Scientist: The target is the ribonuclease VapC from Actinomycetota: MLVVDASVVIGAITTSAHPVTELLAGDDDLHAPHLLDVEVDSALARLERHAVLEPGVVEAARVLFSVLPIERHAHASIADRAWEIRNNLSTYDASYVALAEALGAALVTSDRRLAEAPGNHADVVLVTA

The starting binder is a nanobody, numbered sequentially along its chain: QVQLVETGGGLVQPGGSLRLSCTASGFISPHSIITWYRQAPGKQRELVAVIPMRPPVENYTDSVRGRFTISRDNTKNMVYLQMNSLKPEDTAVYYCNVIGGDSWGQGTQVTVSS

Here is the predicted structure of the unmutated complex.
């Protein structure tokens, strides 16, 4: 059972050889807050607007994302815990940490800042390129 | 390690149809997601269609949406790509793979020409 954040998902859907792609192909059930959907679209839109990714790559990424077997969780289920840690993490990062704590799951991220943040009780796994 | 073999390519006139098959020779995880890609000469490989094992809620890139249908038969370990209303720009070598797989088959050539 793994919680995945937007950094991991973006890597997996935009780069065919990304190290996290092997984790997504594994037997672990994948989880994320519904926030993931907004963050992925926001990141892809920004990358396209700034010409970092071609529109065809962005389209393919959105198609791949639409079929990833990631179970979504309502923010209300984790909102109080995310609020408690709001001063140690961004509100976005706090949602992923709170979900990982609630599920007793590891949080997989490629964001070193999140992996090293104090005050969370989740088991955080950093995946780097 | 799963090996995937593509078959069913051929020469067809514009407006015609072809059905491609993707056969797996090994164990496929119940979490596997099967993709079809295509590569025209001098171009990069591009995504065409994708289908998860469960639930089989498939998706497509816009260039083929409404013309191509991906499907799978889990009892036969097979995935299909039904291609209708074919256009010259669909000419390419077609490949299937699993997400996370870095081993590509030889593909199957589709040529749309009058």

Colleague: Every structure and outcome here is a computed view of the interface, not a laboratory measurement.

Scientist: The first round changes V to I at position 57, in the binder's CDR2, where valine just grazes target V67. Does the binder become less sticky?

Colleague: No, it is predicted to be about equally sticky. Isoleucine also only grazes V67, so the extra carbon seems to find little use. The parent sequence, our best design so far, stays as it is.

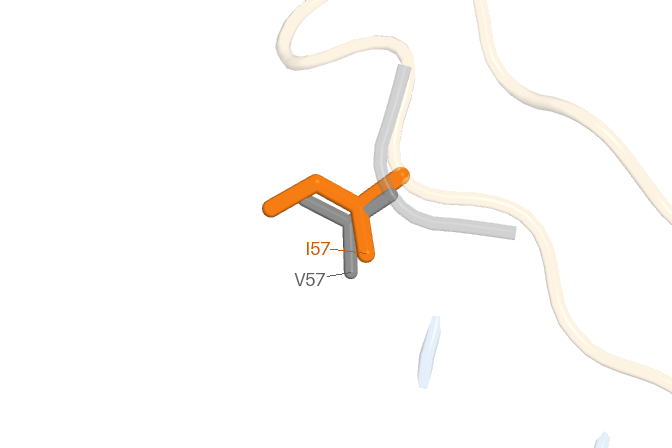
V to I at position 57, with the old side chain gray and the new one orange; target residues would be blue, but none is close enough to draw. These views use one predicted model apiece and draw its polar contacts as dashes; the text goes by what most predictions agree on, which may be fewer bonds.

Scientist: Next is S to D at position 29 in CDR1. The serine has no consistent contact with the target. Should I worry about binding?

Colleague: Yes, binding is predicted to worsen. The aspartate lands near target D27, in a loop with three acidic residues in a row, and the like charges probably repel. We keep serine.

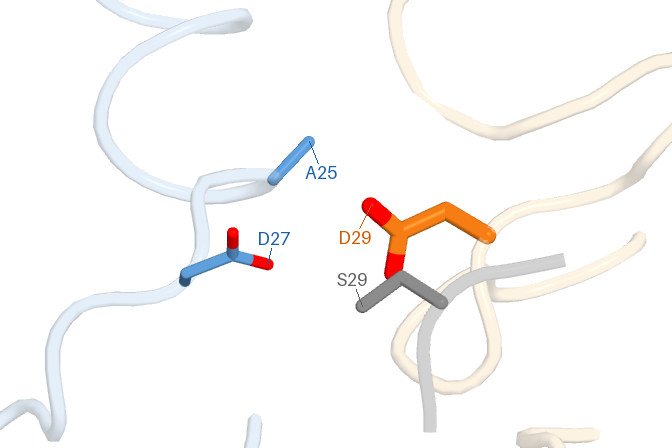
S to D at position 29, with target A25 and D27.

Scientist: Is G to N at position 101 favourable? That CDR3 glycine makes no lasting contact either.

Colleague: It is neutral in the prediction. Asparagine can form hydrogen bonds, but it finds no regular partner on the target. The change isn't carried forward.

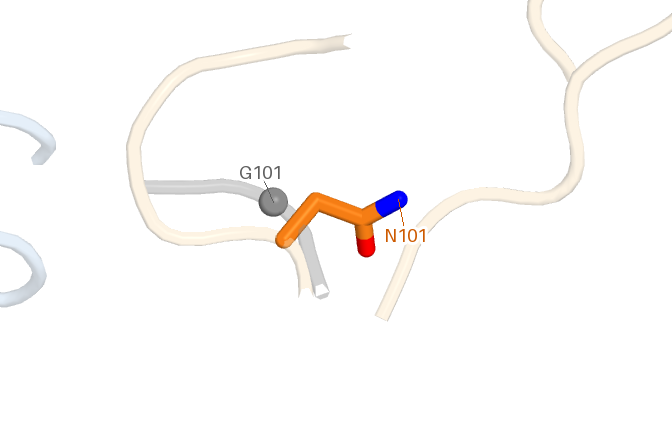
G to N at position 101, with no target residue near enough to show.

Scientist: Its neighbour in CDR3 lightly touches target T21. Would G to K at position 100 compromise the binder's hold?

Colleague: Unlikely; the modelled hold stays about the same. Lysine brushes target S16 and T21 without forming a salt bridge, so its charge apparently adds little here. Glycine stays.

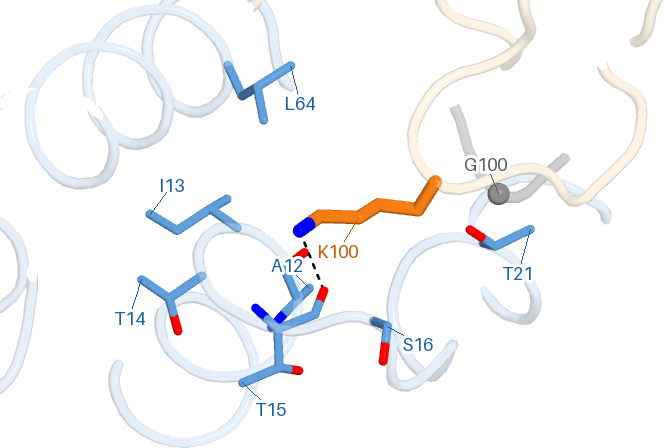
G to K at position 100, with the old binder laid onto the new pose and target A12, I13, T14, T15, S16, T21 and L64 drawn.

Scientist: Binder N59, in CDR2, rests against target V63 and hydrogen-bonds to S66. What happens with N to S at position 59?

Colleague: Predicted binding gets much weaker, so we keep asparagine. Serine still bonds to S66, but the shorter side chain loses the contact with V63. That suggests the hydrogen bond alone isn't enough.

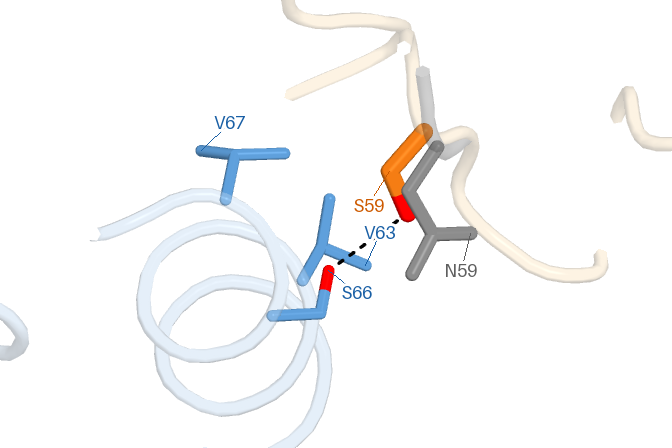
N to S at position 59, with target V63, S66 and V67.

Scientist: Then take N to V at position 59, replacing the same contacts with V63 and S66. Does affinity go up or down?

Colleague: Down, by the prediction. Valine lies against V63 but has no polar group to offer S66, and the binder settles into a different pose. That shift complicates the comparison, but asparagine's value may lie in doing both jobs. The parent sequence stands.

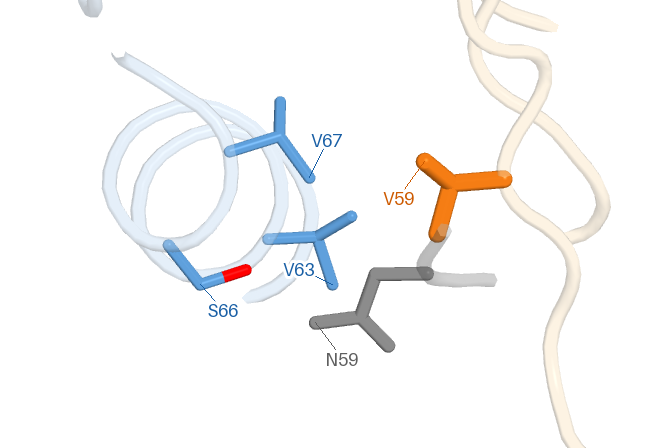
N to V at position 59, with target V63, S66 and V67.

Scientist: Binder P52, also in CDR2, sits against target V67. With P to I at position 52, is the binder less sticky?

Colleague: Yes, far less sticky in the prediction, and the change is dropped. No reliable pose emerges, so there are no new contacts to interpret. A hydrophobic side chain might seem a natural partner for V67, but that apparently isn't sufficient.

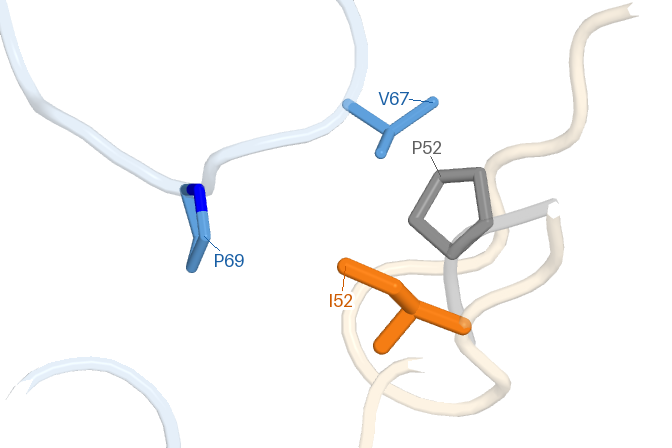
P to I at position 52, with target V67 and P69.

Scientist: Methionine is more flexible than isoleucine. Should I worry about P to M at position 52, again replacing the proline beside V67?

Colleague: Yes, binding is predicted to worsen sharply. Once more the binder has no dependable placement, so the contacts can't tell us why. Proline remains.

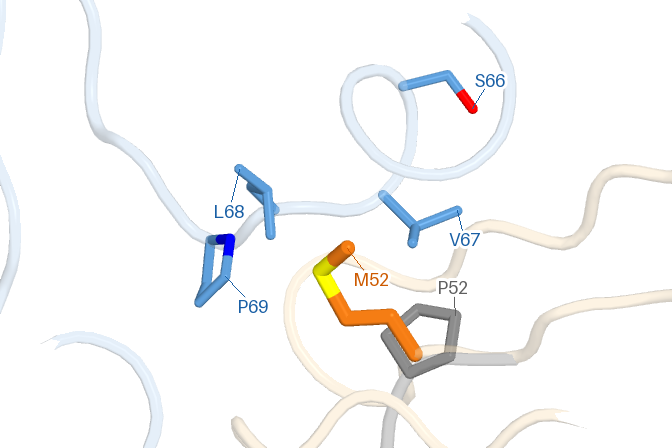
P to M at position 52, with the variant laid onto the earlier design's pose and target S66, V67, L68 and P69 drawn.

Scientist: Back to the asparagine that touches V63 and bonds to S66. Is N to T at position 59 favourable?

Colleague: No, it is predicted to be very unfavourable, with no trustworthy pose. Threonine has both a hydroxyl and a methyl group, so in principle it could do both jobs. Perhaps its short, branched shape can't place them as needed. Asparagine stays.

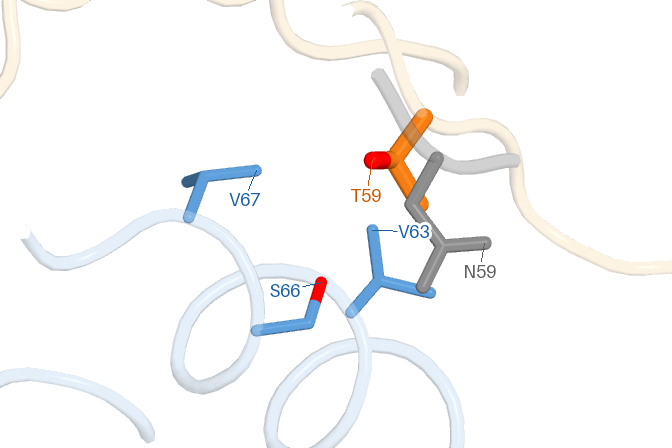
N to T at position 59, with target V63, S66 and V67.

Scientist: Binder V50, in CDR2, also leans on target V67. Would V to M at position 50 compromise the hold?

Colleague: Yes, the predicted hold is badly compromised, and we keep valine. The bound arrangement becomes uncertain. Methionine is hydrophobic too, but longer, and there may be little spare room against this target helix.

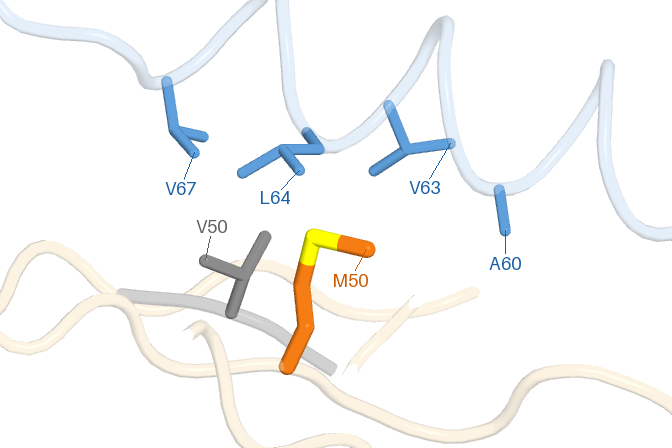
V to M at position 50, with target A60, V63, L64 and V67.

Scientist: What happens with V to I at position 50, which adds just one carbon to that valine against V67?

Colleague: Predicted binding again gets much weaker, with no convincing pose. Both larger side chains fare poorly, which suggests a snug fit, although no contacts confirm a clash. The parent sequence is unchanged.

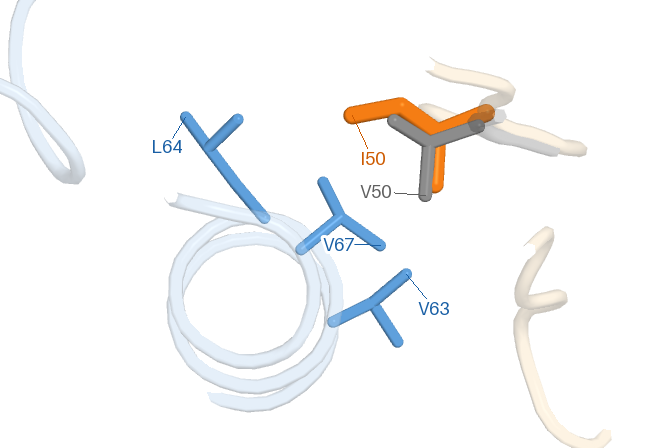
V to I at position 50, with target V63, L64 and V67.

Scientist: In CDR1, binder H31 lies against target D27. Does H to N at position 31 push affinity up or down?

Colleague: Up, according to the prediction. Asparagine hydrogen-bonds to the backbone of target L24 and nestles against L24 and P69. Elsewhere, binder R54 gains a salt bridge with target D29. The compact amide probably suits the backbone exposed where the helix ends, and may let the binder sit better against the acidic loop. This becomes the parent sequence.

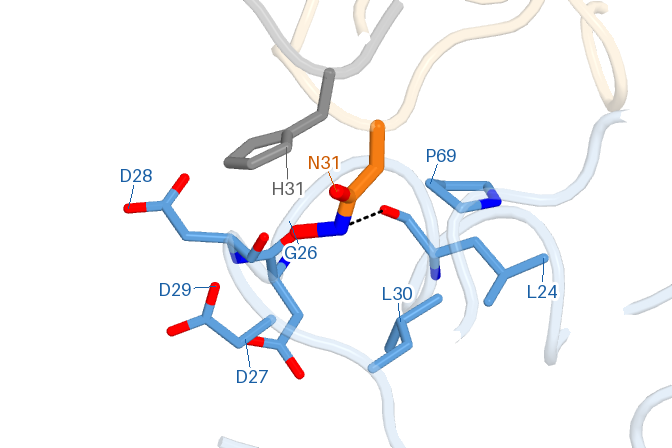
H to N at position 31, with target L24, G26, D27, D28, D29, L30 and P69.

Scientist: With N31 in place, the next round changes I to W at position 99 in CDR3. The isoleucine touches target L64. Does the binder become less sticky?

Colleague: No, it is predicted to become stickier. Tryptophan keeps L64, reaches target A12, T21, L24, A25 and L68, and hydrogen-bonds to the backbone of A12. Its broad ring seems to fill a largely hydrophobic hollow between helices, while the ring NH offers a polar anchor. Binder L47 loses its contact with L64, apparently an affordable cost. W99 joins the parent sequence.

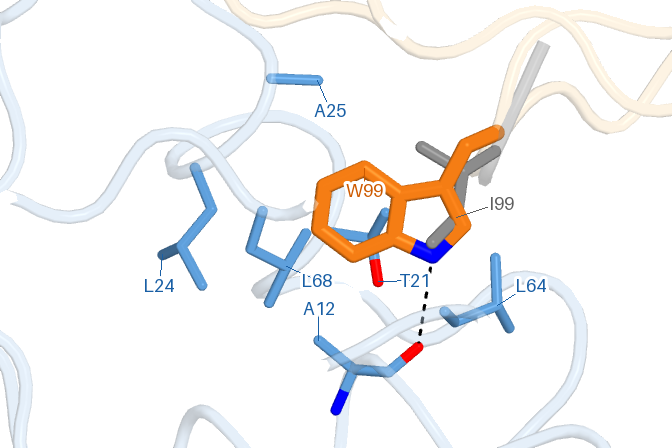
I to W at position 99, with target A12, T21, L24, A25, L64 and L68.

Scientist: Now P to Q at position 52, where the proline still rests on V67. Should I worry?

Colleague: No, predicted binding is left about the same. Glutamine touches both V67 and P69. Binder S29 gains a hydrogen bond to target D27, and binder V50 reaches L64. However, S29 loses its bond to the backbone of target A25, while binder N31 loses its bond to the L24 backbone and its contact with A25. These gains and losses may cancel.

So proline isn't indispensable, though we keep it. The parent sequence has changed since the isoleucine and methionine rounds, so the tolerance could come from glutamine itself or from the added support of N31 and W99.

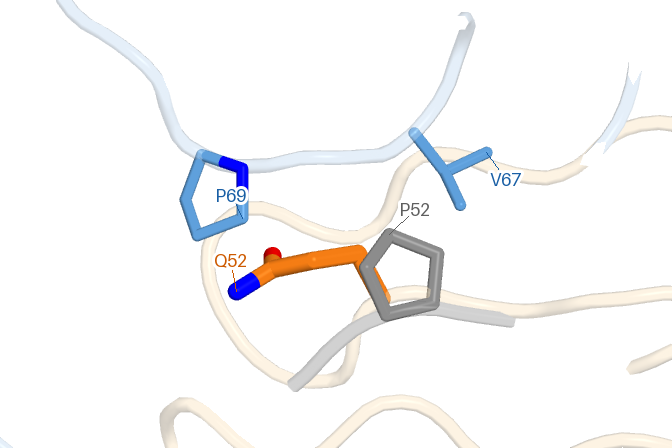
P to Q at position 52, with target V67 and P69.

Scientist: Is N to M at position 59 favourable? In this parent sequence, the asparagine still contacts V63 and bonds to S66.

Colleague: No, it is predicted to be unfavourable. Methionine lies against target V67 instead, giving up both original contacts. As with the other replacements here, asparagine's combination of fit and hydrogen bonding seems hard to reproduce, so it stays.

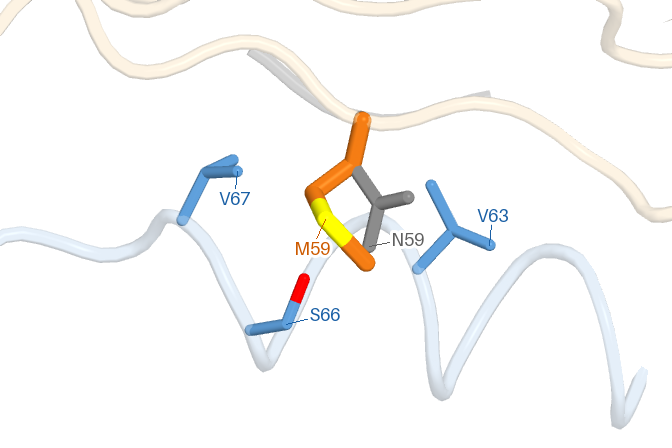
N to M at position 59, with target V63, S66 and V67.

Scientist: Binder P30, in CDR1, only skims target G26 and D27. Would P to R at position 30 compromise the hold?

Colleague: Unlikely; the hold is predicted to tighten. Arginine forms a salt bridge with target D29 and lies along D27, with hydrogen bonds involving both its own backbone and that of D27. Binder N31 also gains a backbone-to-backbone bond with target G26. The positive charge probably suits this acidic loop, and replacing proline frees a backbone NH for bonding. We keep the change.

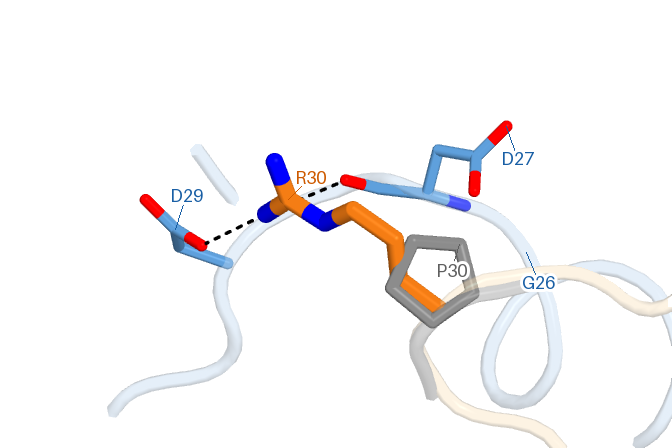
P to R at position 30, with target G26, D27 and D29.

Scientist: Which design comes out best overall?

Colleague: The one with H to N at position 31, I to W at position 99 and P to R at position 30. It has a confidently modelled interface and is predicted to bind far better than the starting design: QVQLVETGGGLVQPGGSLRLSCTASGFISRNSIITWYRQAPGKQRELVAVIPMRPPVENYTDSVRGRFTISRDNTKNMVYLQMNSLKPEDTAVYYCNVWGGDSWGQGTQVTVSS

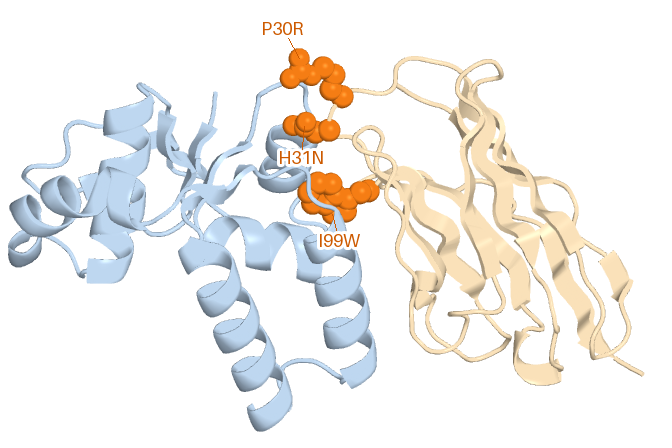
The whole final complex, with the target pale blue, the binder pale orange and the side chains that differ from the start as orange spheres.

Scientist: So what does this target want from a binder?

Colleague: At the target's loop from G26 to D29, the predictions favour positive charge and hydrogen bonds to the backbone. Binder R30 and R54 pair with target D29, while a compact amide at binder position 31 engages the backbone of L24, G26 and D28. In the hollow lined by target A12, L24 and L64, they favour a large aromatic side chain that can donate a hydrogen bond, as binder W99 does.

Along the helix bearing target V63, S66 and V67, they favour a close fit: valine at binder position 50, and asparagine at 59 for both packing and hydrogen bonding. Position 52 takes proline, or glutamine in the later parent sequence. Binder I33, L47, T61 and D62 also touch this helix, but no round tests them.

The changes tried at the binder's peripheral positions 57, 100 and 101 make little predicted difference. The predictions argue against an acidic residue at binder position 29, larger side chains at 50, isoleucine or methionine at 52, and serine, threonine, valine or methionine at 59.